The target is a response regulatory domain-containing protein from the FCB group of bacteria. The site lies along its C-terminal helix and extends over a neighboring strand, loop and helix. The binder is a helical miniprotein of 78 residues.

Target sequence: MAKLLVVDDNQSICQLIHGFFSDLKGHTVYTTNVPTEAPDLVREHNPDLALLDIVMPDIHGIDLLKQLREIKRELKAITITAVDDEDIAREAMERRAVEYVTKPLHLNYLDTQVTFQLMS

Starting binder: SREELFARLKRYAKDRDPRLYRFIEELEDADRRGERREIISAAKRFARDERRRRGPDSEELQELFDFVRDAVREILRR

Here is the predicted structure of the unmutated complex.
């Protein structure tokens, strides 16, 4: 089982992901609705994988990921993006070597991608 | 044995889906070459492609993902 960090300004998304991965899949899950807390959470908890919303009011998830990787270089990540941007987001994320999933969240697919990231 | 694992995975896939069968063959070839990262990369691509082809909420897709996750986990076990 792994340690997951979830950064999303939508508390309902954080609660959904926490319930699924903590209660059903047995991971340790840390969540924050405040992106500026994420670096401290990485320092404190050393998560194996971050789930980052790509668009938040004060910061883009890609820029946050760069900040987090200054703390933990090998931090694995999946970004969460809007469905209507899927093809454009996919091409951009593949060039930056970042995995992504689309909203609305389909938890079995997310679990599959989380599993593959943790295996890598 | 690894040979028995791939025979079982291929038998399962042959009964269900030619795309899954070819995917298992791809994994077998990568495993023979010791290419752990290729196995994971192929699995990510296969899952993404099948989700796009089948749509995100089919019951058959969920079963497919469970099989693929379990297969990759078994292949990469020490």
């Amino acid at each position: 089982m792994a340690k997951l960090l979830v950064v999303d300004d939508n508390q309902s998304i954080c609660q959904l992901i926490h319930g699924f991965f903590s209660d059903l899949k047995g991971h340790t899950v840390y969540t924050t609705n405040v992106p500026t807390e994420a670096p401290d959470l990485v320092r404190e908890h050393n998560p194996d994988l971050a789930l980052l919303d790509i668009v938040m009011p004060d910061i883009h998830g890609i820029d946050l990921l760069k900040q987090l990787r200054e703390i933990k270089r090998e931090l694995k990540a999946i970004t969460i993006t809007a469905v209507d941007d899927e093809d454009i987001a996919r091409e951009a994320m593949e060039r930056r070597a970042v995995e992504y999933v689309t909203k609305p969240l389909h938890l079995n697919y997310l679990d599959t991608q989380v599993t593959f990231q943790l295996m890598s | 044995s690894r040979e028995e694992l791939f025979a079982r995975l291929k038998r399962y896939a042959k009964d269900r889906d030619p795309r899954l069968y070819r995917f298992i063959e791809e994994l077998e070839d990568a495993d023979r070459r010791g290419e752990r990262r290729e196995i994971i990369s192929a699995a990510k691509r296969f899952a993404r492609d099948e989700r796009r082809r089948r749509g995100p909420d089919s019951e058959e897709l969920q079963e497919l993902f469970d099989f693929v996750r379990d297969a990759v986990r078994e292949i990469l076990r020490r």

All the structures here are computer predictions, and every effect on binding is judged from those models rather than measured.

At the start, the binder's third helix meets the target's F116 through I40, A43 and K44, while its fourth sets F65 against the target's Y109 and R69 against D111 and T112. Every substitution below is in the binder, and any residue numbered above 78 belongs to the target. Each mutant is built on, and compared with, the best design so far, called the baseline.

R69E is predicted to be deleterious. The arginine forms a salt bridge with the target's D111, and glutamate replaces it with a negative charge beside another negative charge. The hydrogen bond to T112 survives, so the charge reversal is the likely problem, although the binder's R48 also loses its salt bridge with E94.

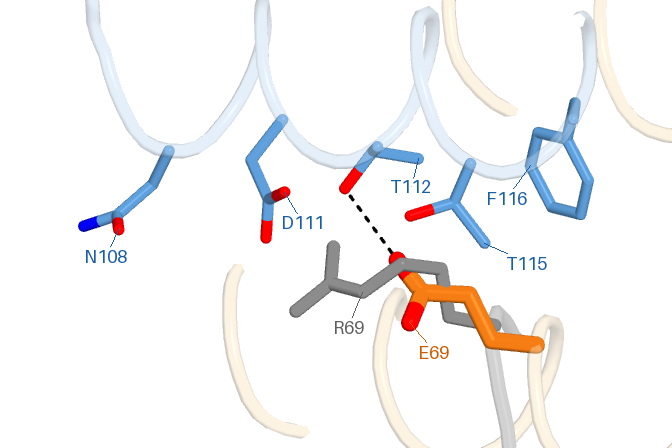
R69E near the target's D111, T112, T115 and F116, with the old side chain in gray, the new one in orange and target residues in blue. These views use one predicted model apiece and draw its polar contacts as dashes; the discussion ignores those that don't recur across predictions.

L61A is predicted to be beneficial, and becomes the baseline. Neither leucine nor alanine makes steady contact with the target here. Elsewhere, the binder's D66 gains a hydrogen bond to N108, and R69 shifts from F116 toward D111. The smaller side chain may let the fourth helix settle differently, but the contacts offer no direct explanation.

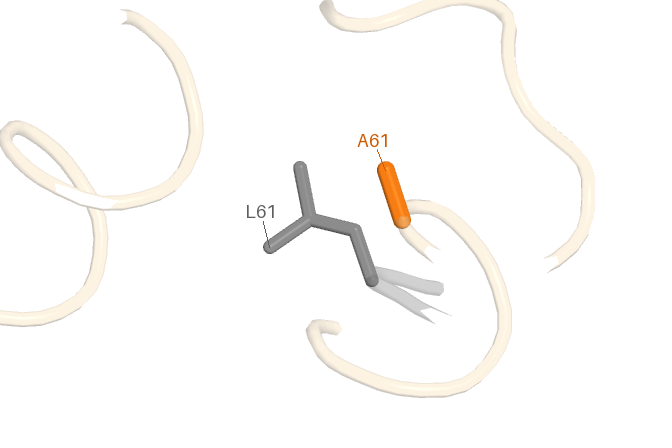
L61A, with no target residue close enough to be drawn.

Together, P56S, D57E, V68I and R69K are predicted to be neutral, so the baseline stays. Lysine loses the hydrogen bond to the target's T112 but keeps the D111 salt bridge, suggesting that another positive side chain can serve at 69. Isoleucine rests on F116 as valine did. In the binder's loop, S56 draws back from H106, while E57 moves against it and hydrogen bonds to the backbone of L107.

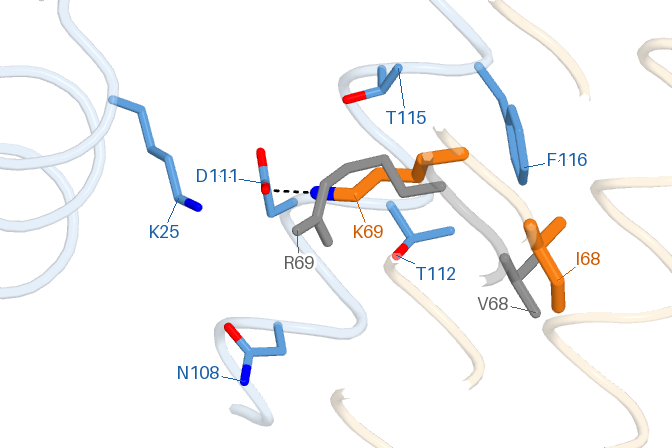
R69K and V68I with the target's D111, T112, T115 and F116.

The mutant carrying I40V, R52M, F65S and R73V is predicted to be strongly deleterious. The shorter V40 no longer reaches the target's M119, M52 gives up a salt bridge with D87, and S65 only grazes Y109, where phenylalanine sat snugly. V73 still touches M119. Lost hydrophobic contact is a plausible cause, but no single substitution can be blamed.

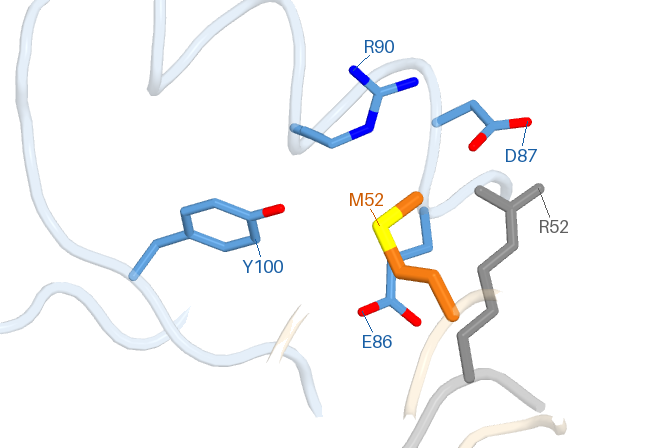
R52M beside the target's E86, D87 and R90.

For I40G, A47G, V68A and R73S, the predicted effect is severely deleterious. The binder can no longer be placed reliably on the target. All of these substitutions shrink side chains that faced F116 or M119, and the glycines may also loosen the third helix.

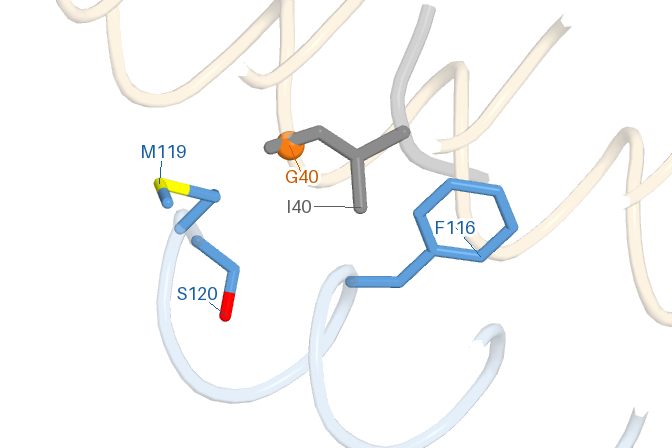
I40G with the target's F116, M119 and S120.

Combining R48P, D66N, R69Q and R73K is predicted to be highly deleterious, and leaves the binding mode uncertain. In the baseline, R48 lies against the target's Y100, D66 bonds to N108, R69 pairs with D111, and R73 touches M119. A proline within the third helix and the loss of charge at 69 are both reasonable suspects.

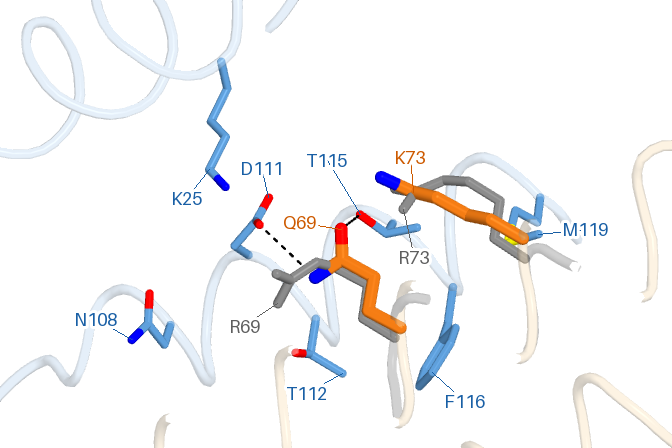
R69Q and R73K with the target's D111, T112, T115 and M119.

R52N with R69L is predicted to be strongly deleterious. Asparagine makes no steady target contact, so the salt bridge with D87 disappears. Leucine lies against T112, T115 and F116, but can neither pair with D111 nor hydrogen bond to T112. Nonpolar contact seems a poor exchange for these polar interactions, though the two substitutions are not separated.

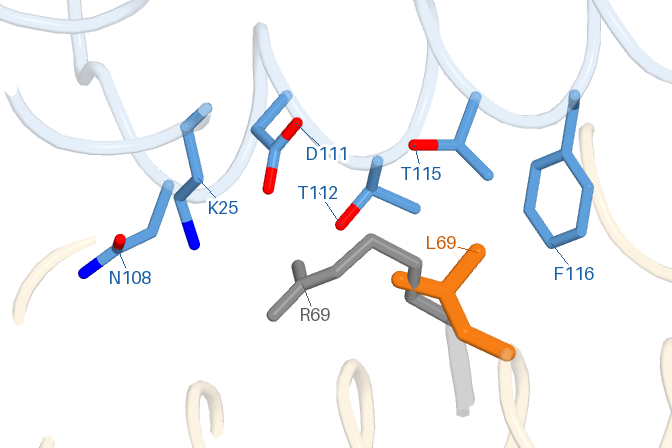
R69L near the target's D111, T112, T115 and F116.

A neutral result is predicted for K44T, R52M, P56A and D57K, and they are not kept. Threonine retains a backbone hydrogen bond with the target's Q113 but loses lysine's salt bridge with E99 and its contacts with F116, Q117 and S120. M52 leans on E86, and both new loop residues touch H106. The salt bridges from 44 and 52 therefore look dispensable, at least in this combination.

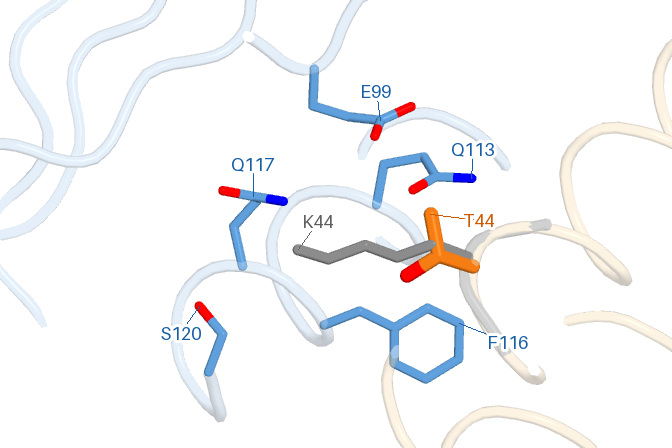
K44T with the target's E99, Q113, F116, Q117 and S120.

F65L on its own is predicted to be severely deleterious. Phenylalanine sits against the target's Y109, whereas with leucine no dependable complex emerges. Both side chains are hydrophobic, so the size and flat face of the aromatic ring are probably what matter.

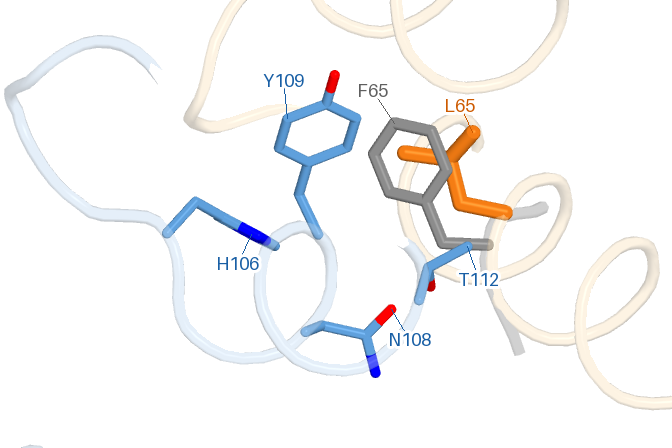
F65L laid onto the earlier design's pose, near the target's H106, N108, Y109 and T112.

R69E, now made on the L61A baseline, is predicted to be strongly deleterious. Glutamate touches the target's T115 and F116, but both the D111 salt bridge and the T112 hydrogen bond are gone. The binder's K44, R51 and D66 lose hydrogen bonds too, which suggests a disturbance spreading across the interface.

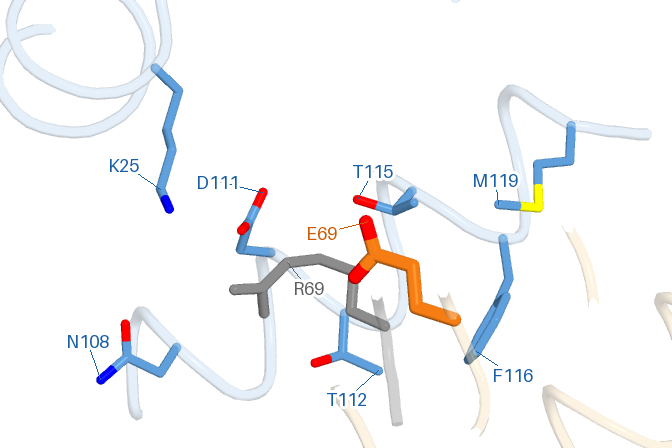
R69E on the L61A baseline, with the target's D111, T112, T115 and F116.

The prediction for A47M, R48E, P56E and D57E is markedly deleterious. Locally there are gains: M47 presses against the target's Y109, T112 and F116, which alanine only brushed, E48 hydrogen bonds to Y100, and E56 to H106. However, the binder's I40 leaves F116, and K44 loses its bonds to Q113 and S120. Methionine may wedge the helices apart, or the added negative charge may suit this acidic surface poorly.

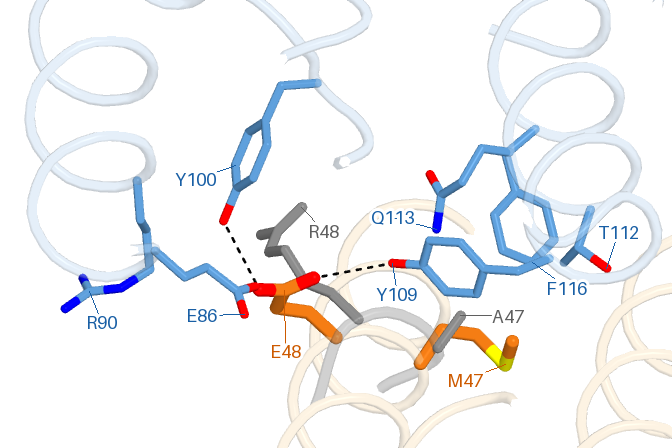
R48E and A47M with the target's E86, Y100, Y109, T112 and F116.

I40S, K44L, R69A and L76Y are together predicted to be severely deleterious. The model finds no convincing arrangement, so there are no new contacts to read. The mutant removes the isoleucine that covered the target's F116 and M119, along with the polar groups at 44 and 69, and puts a bulky ring near M119. Their separate effects are unknown.

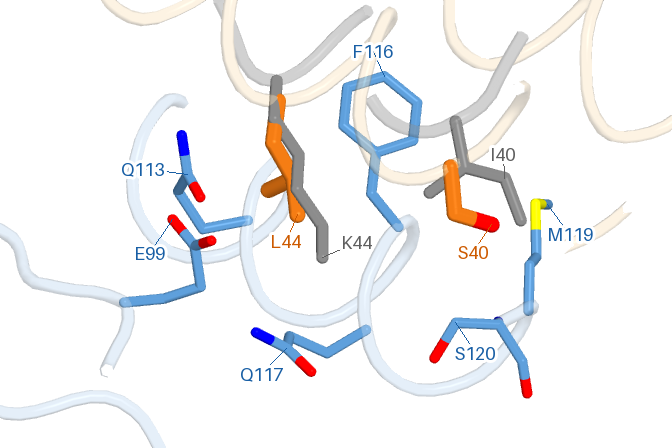
K44L and I40S with the target's E99, F116, Q117 and M119.

F65Y with D66S is predicted to be neutral, leaving the baseline unchanged. Tyrosine stays against the target's Y109 and also meets T112, while serine preserves the hydrogen bond to N108. Set beside the leucine result, this supports a preference for an aromatic ring at 65.

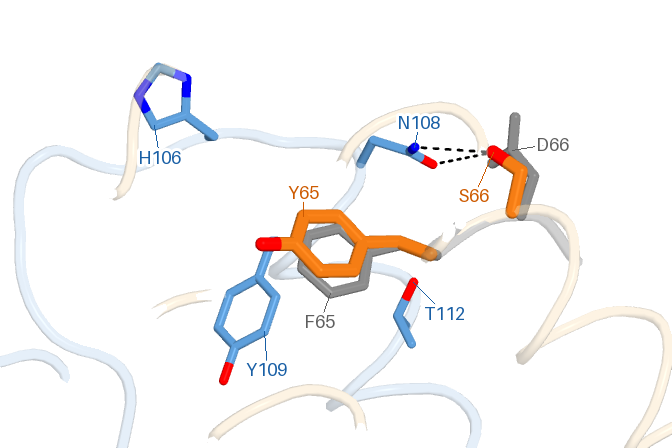
F65Y and D66S with the target's N108, Y109 and T112.

The pair K44Q and E59P is predicted to be beneficial, and joins L61A in the baseline. Glutamine gives up the salt bridge with the target's E99 but keeps the F116 contact and the hydrogen bonds to Q113 and Q117. The binder's I40, R48 and D57 gain contacts with S120, M93 and H106, respectively. Position 59 has no steady target contact, though proline could stabilize the start of the fourth helix. Either substitution may be responsible.

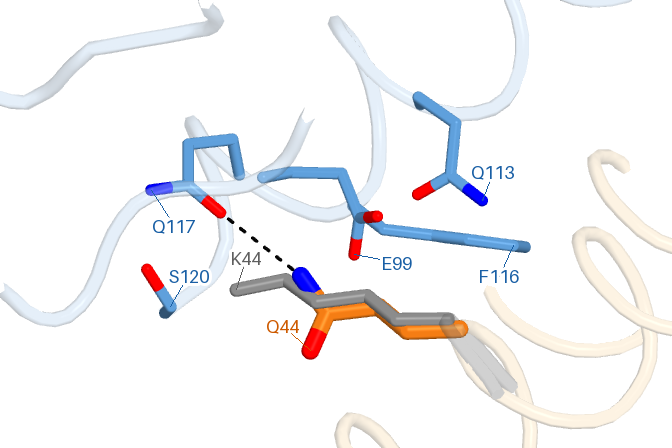
K44Q with the target's E99, Q113, F116 and Q117.

A beneficial effect is predicted for R2N, R51A, E60R and V72M, and all are carried forward. Methionine meets the target's F116 and M119 as valine did, and its longer, flexible chain may fit them better. A51 loses arginine's contact with H106 but stays against Y109, while the binder's Q44 moves closer to E99 and Q113. Positions 2 and 60 make no steady target contact. The gain cannot be assigned to any one change.

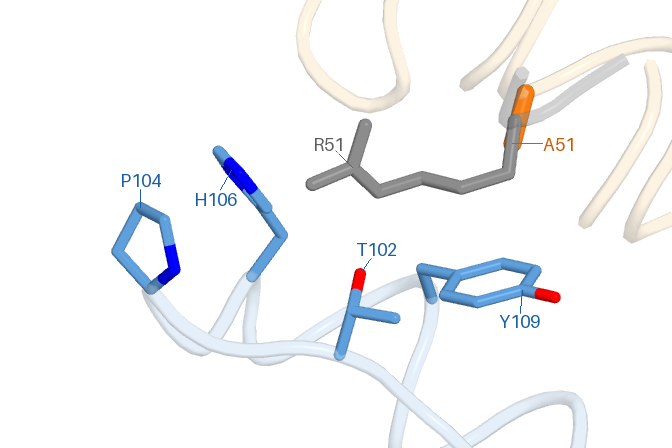
R51A near the target's H106 and Y109.

Q62F with R69W is predicted to be strongly deleterious. In this baseline, Q62 hydrogen bonds to the target's N108, and R69 to both N108 and T112. The aromatic replacements make none of those bonds: F62 simply rests on N108, while W69 lies across T115, F116 and M119. The binder's M72 loses F116, perhaps crowded out by the tryptophan.

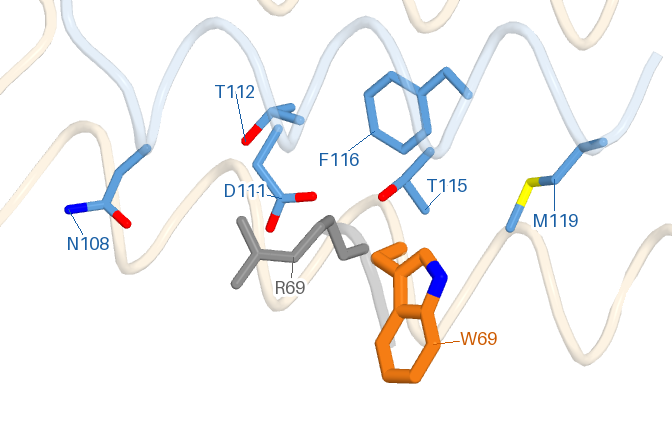
R69W with the target's N108, T112, T115, F116 and M119.

For R36L, Q44S, R48E and D57A, the prediction is severely deleterious, with no trustworthy docking position. The original side chains all made polar contacts with the target: R36 with the backbone of M119, Q44 with Q117, R48 with E99, and D57 with H106. Removing them together, while placing a glutamate near E99, probably costs too much.

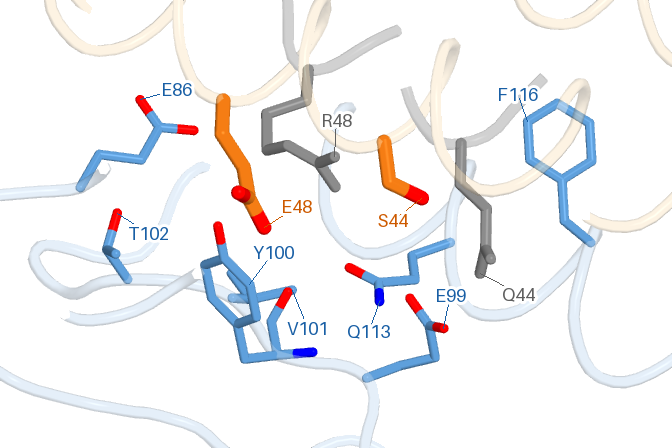
Q44S and R48E with the target's E99, Y100, Q113 and F116.

The best design overall therefore carries R2N, K44Q, R51A, E59P, E60R, L61A and V72M. It is predicted to bind far better than the starting design, and its interface is modelled with confidence.

Final binder: SNEELFARLKRYAKDRDPRLYRFIEELEDADRRGERREIISAAQRFARDEARRRGPDSPRAQELFDFVRDAMREILRR

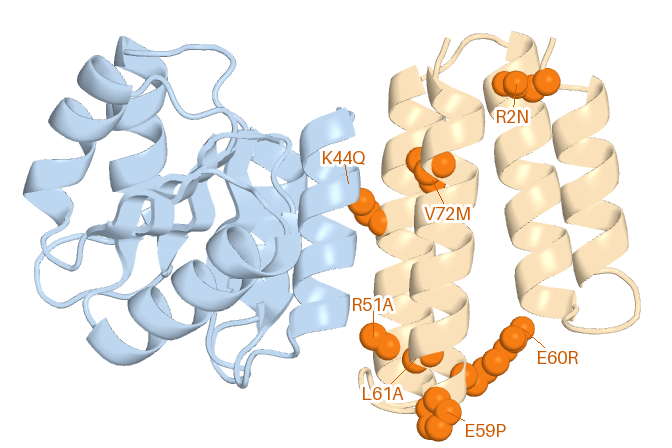
The whole final complex, with the target in pale blue, the binder in pale orange and the side chains that differ from the start as orange spheres.

The predictions favor a binder that covers the target's F116 and M119 with hydrophobic side chains, here I40, A43, V68, M72 and L76, and sets an aromatic ring at 65 against Y109. Beside that core, they favor a long, positive side chain at 69, where it can reach the target's N108, D111 and T112. Polar partners complete the rim: Q44 for the target's Q117, R48 for E99, Q62 for N108 and D57 for H106. The binder's loop at 56 and 57 accepts several side chains, and alanine at 61 is preferred to leucine despite making no steady target contact.

The clearest things to avoid, according to the models, are glutamate at 69 and leucine at 65. Evidence from combined substitutions also argues against uncharged residues at 69, glutamate at 48, shrinking the side chains around the target's F116 and M119, and putting glycine or proline in the middle of the binder's third helix.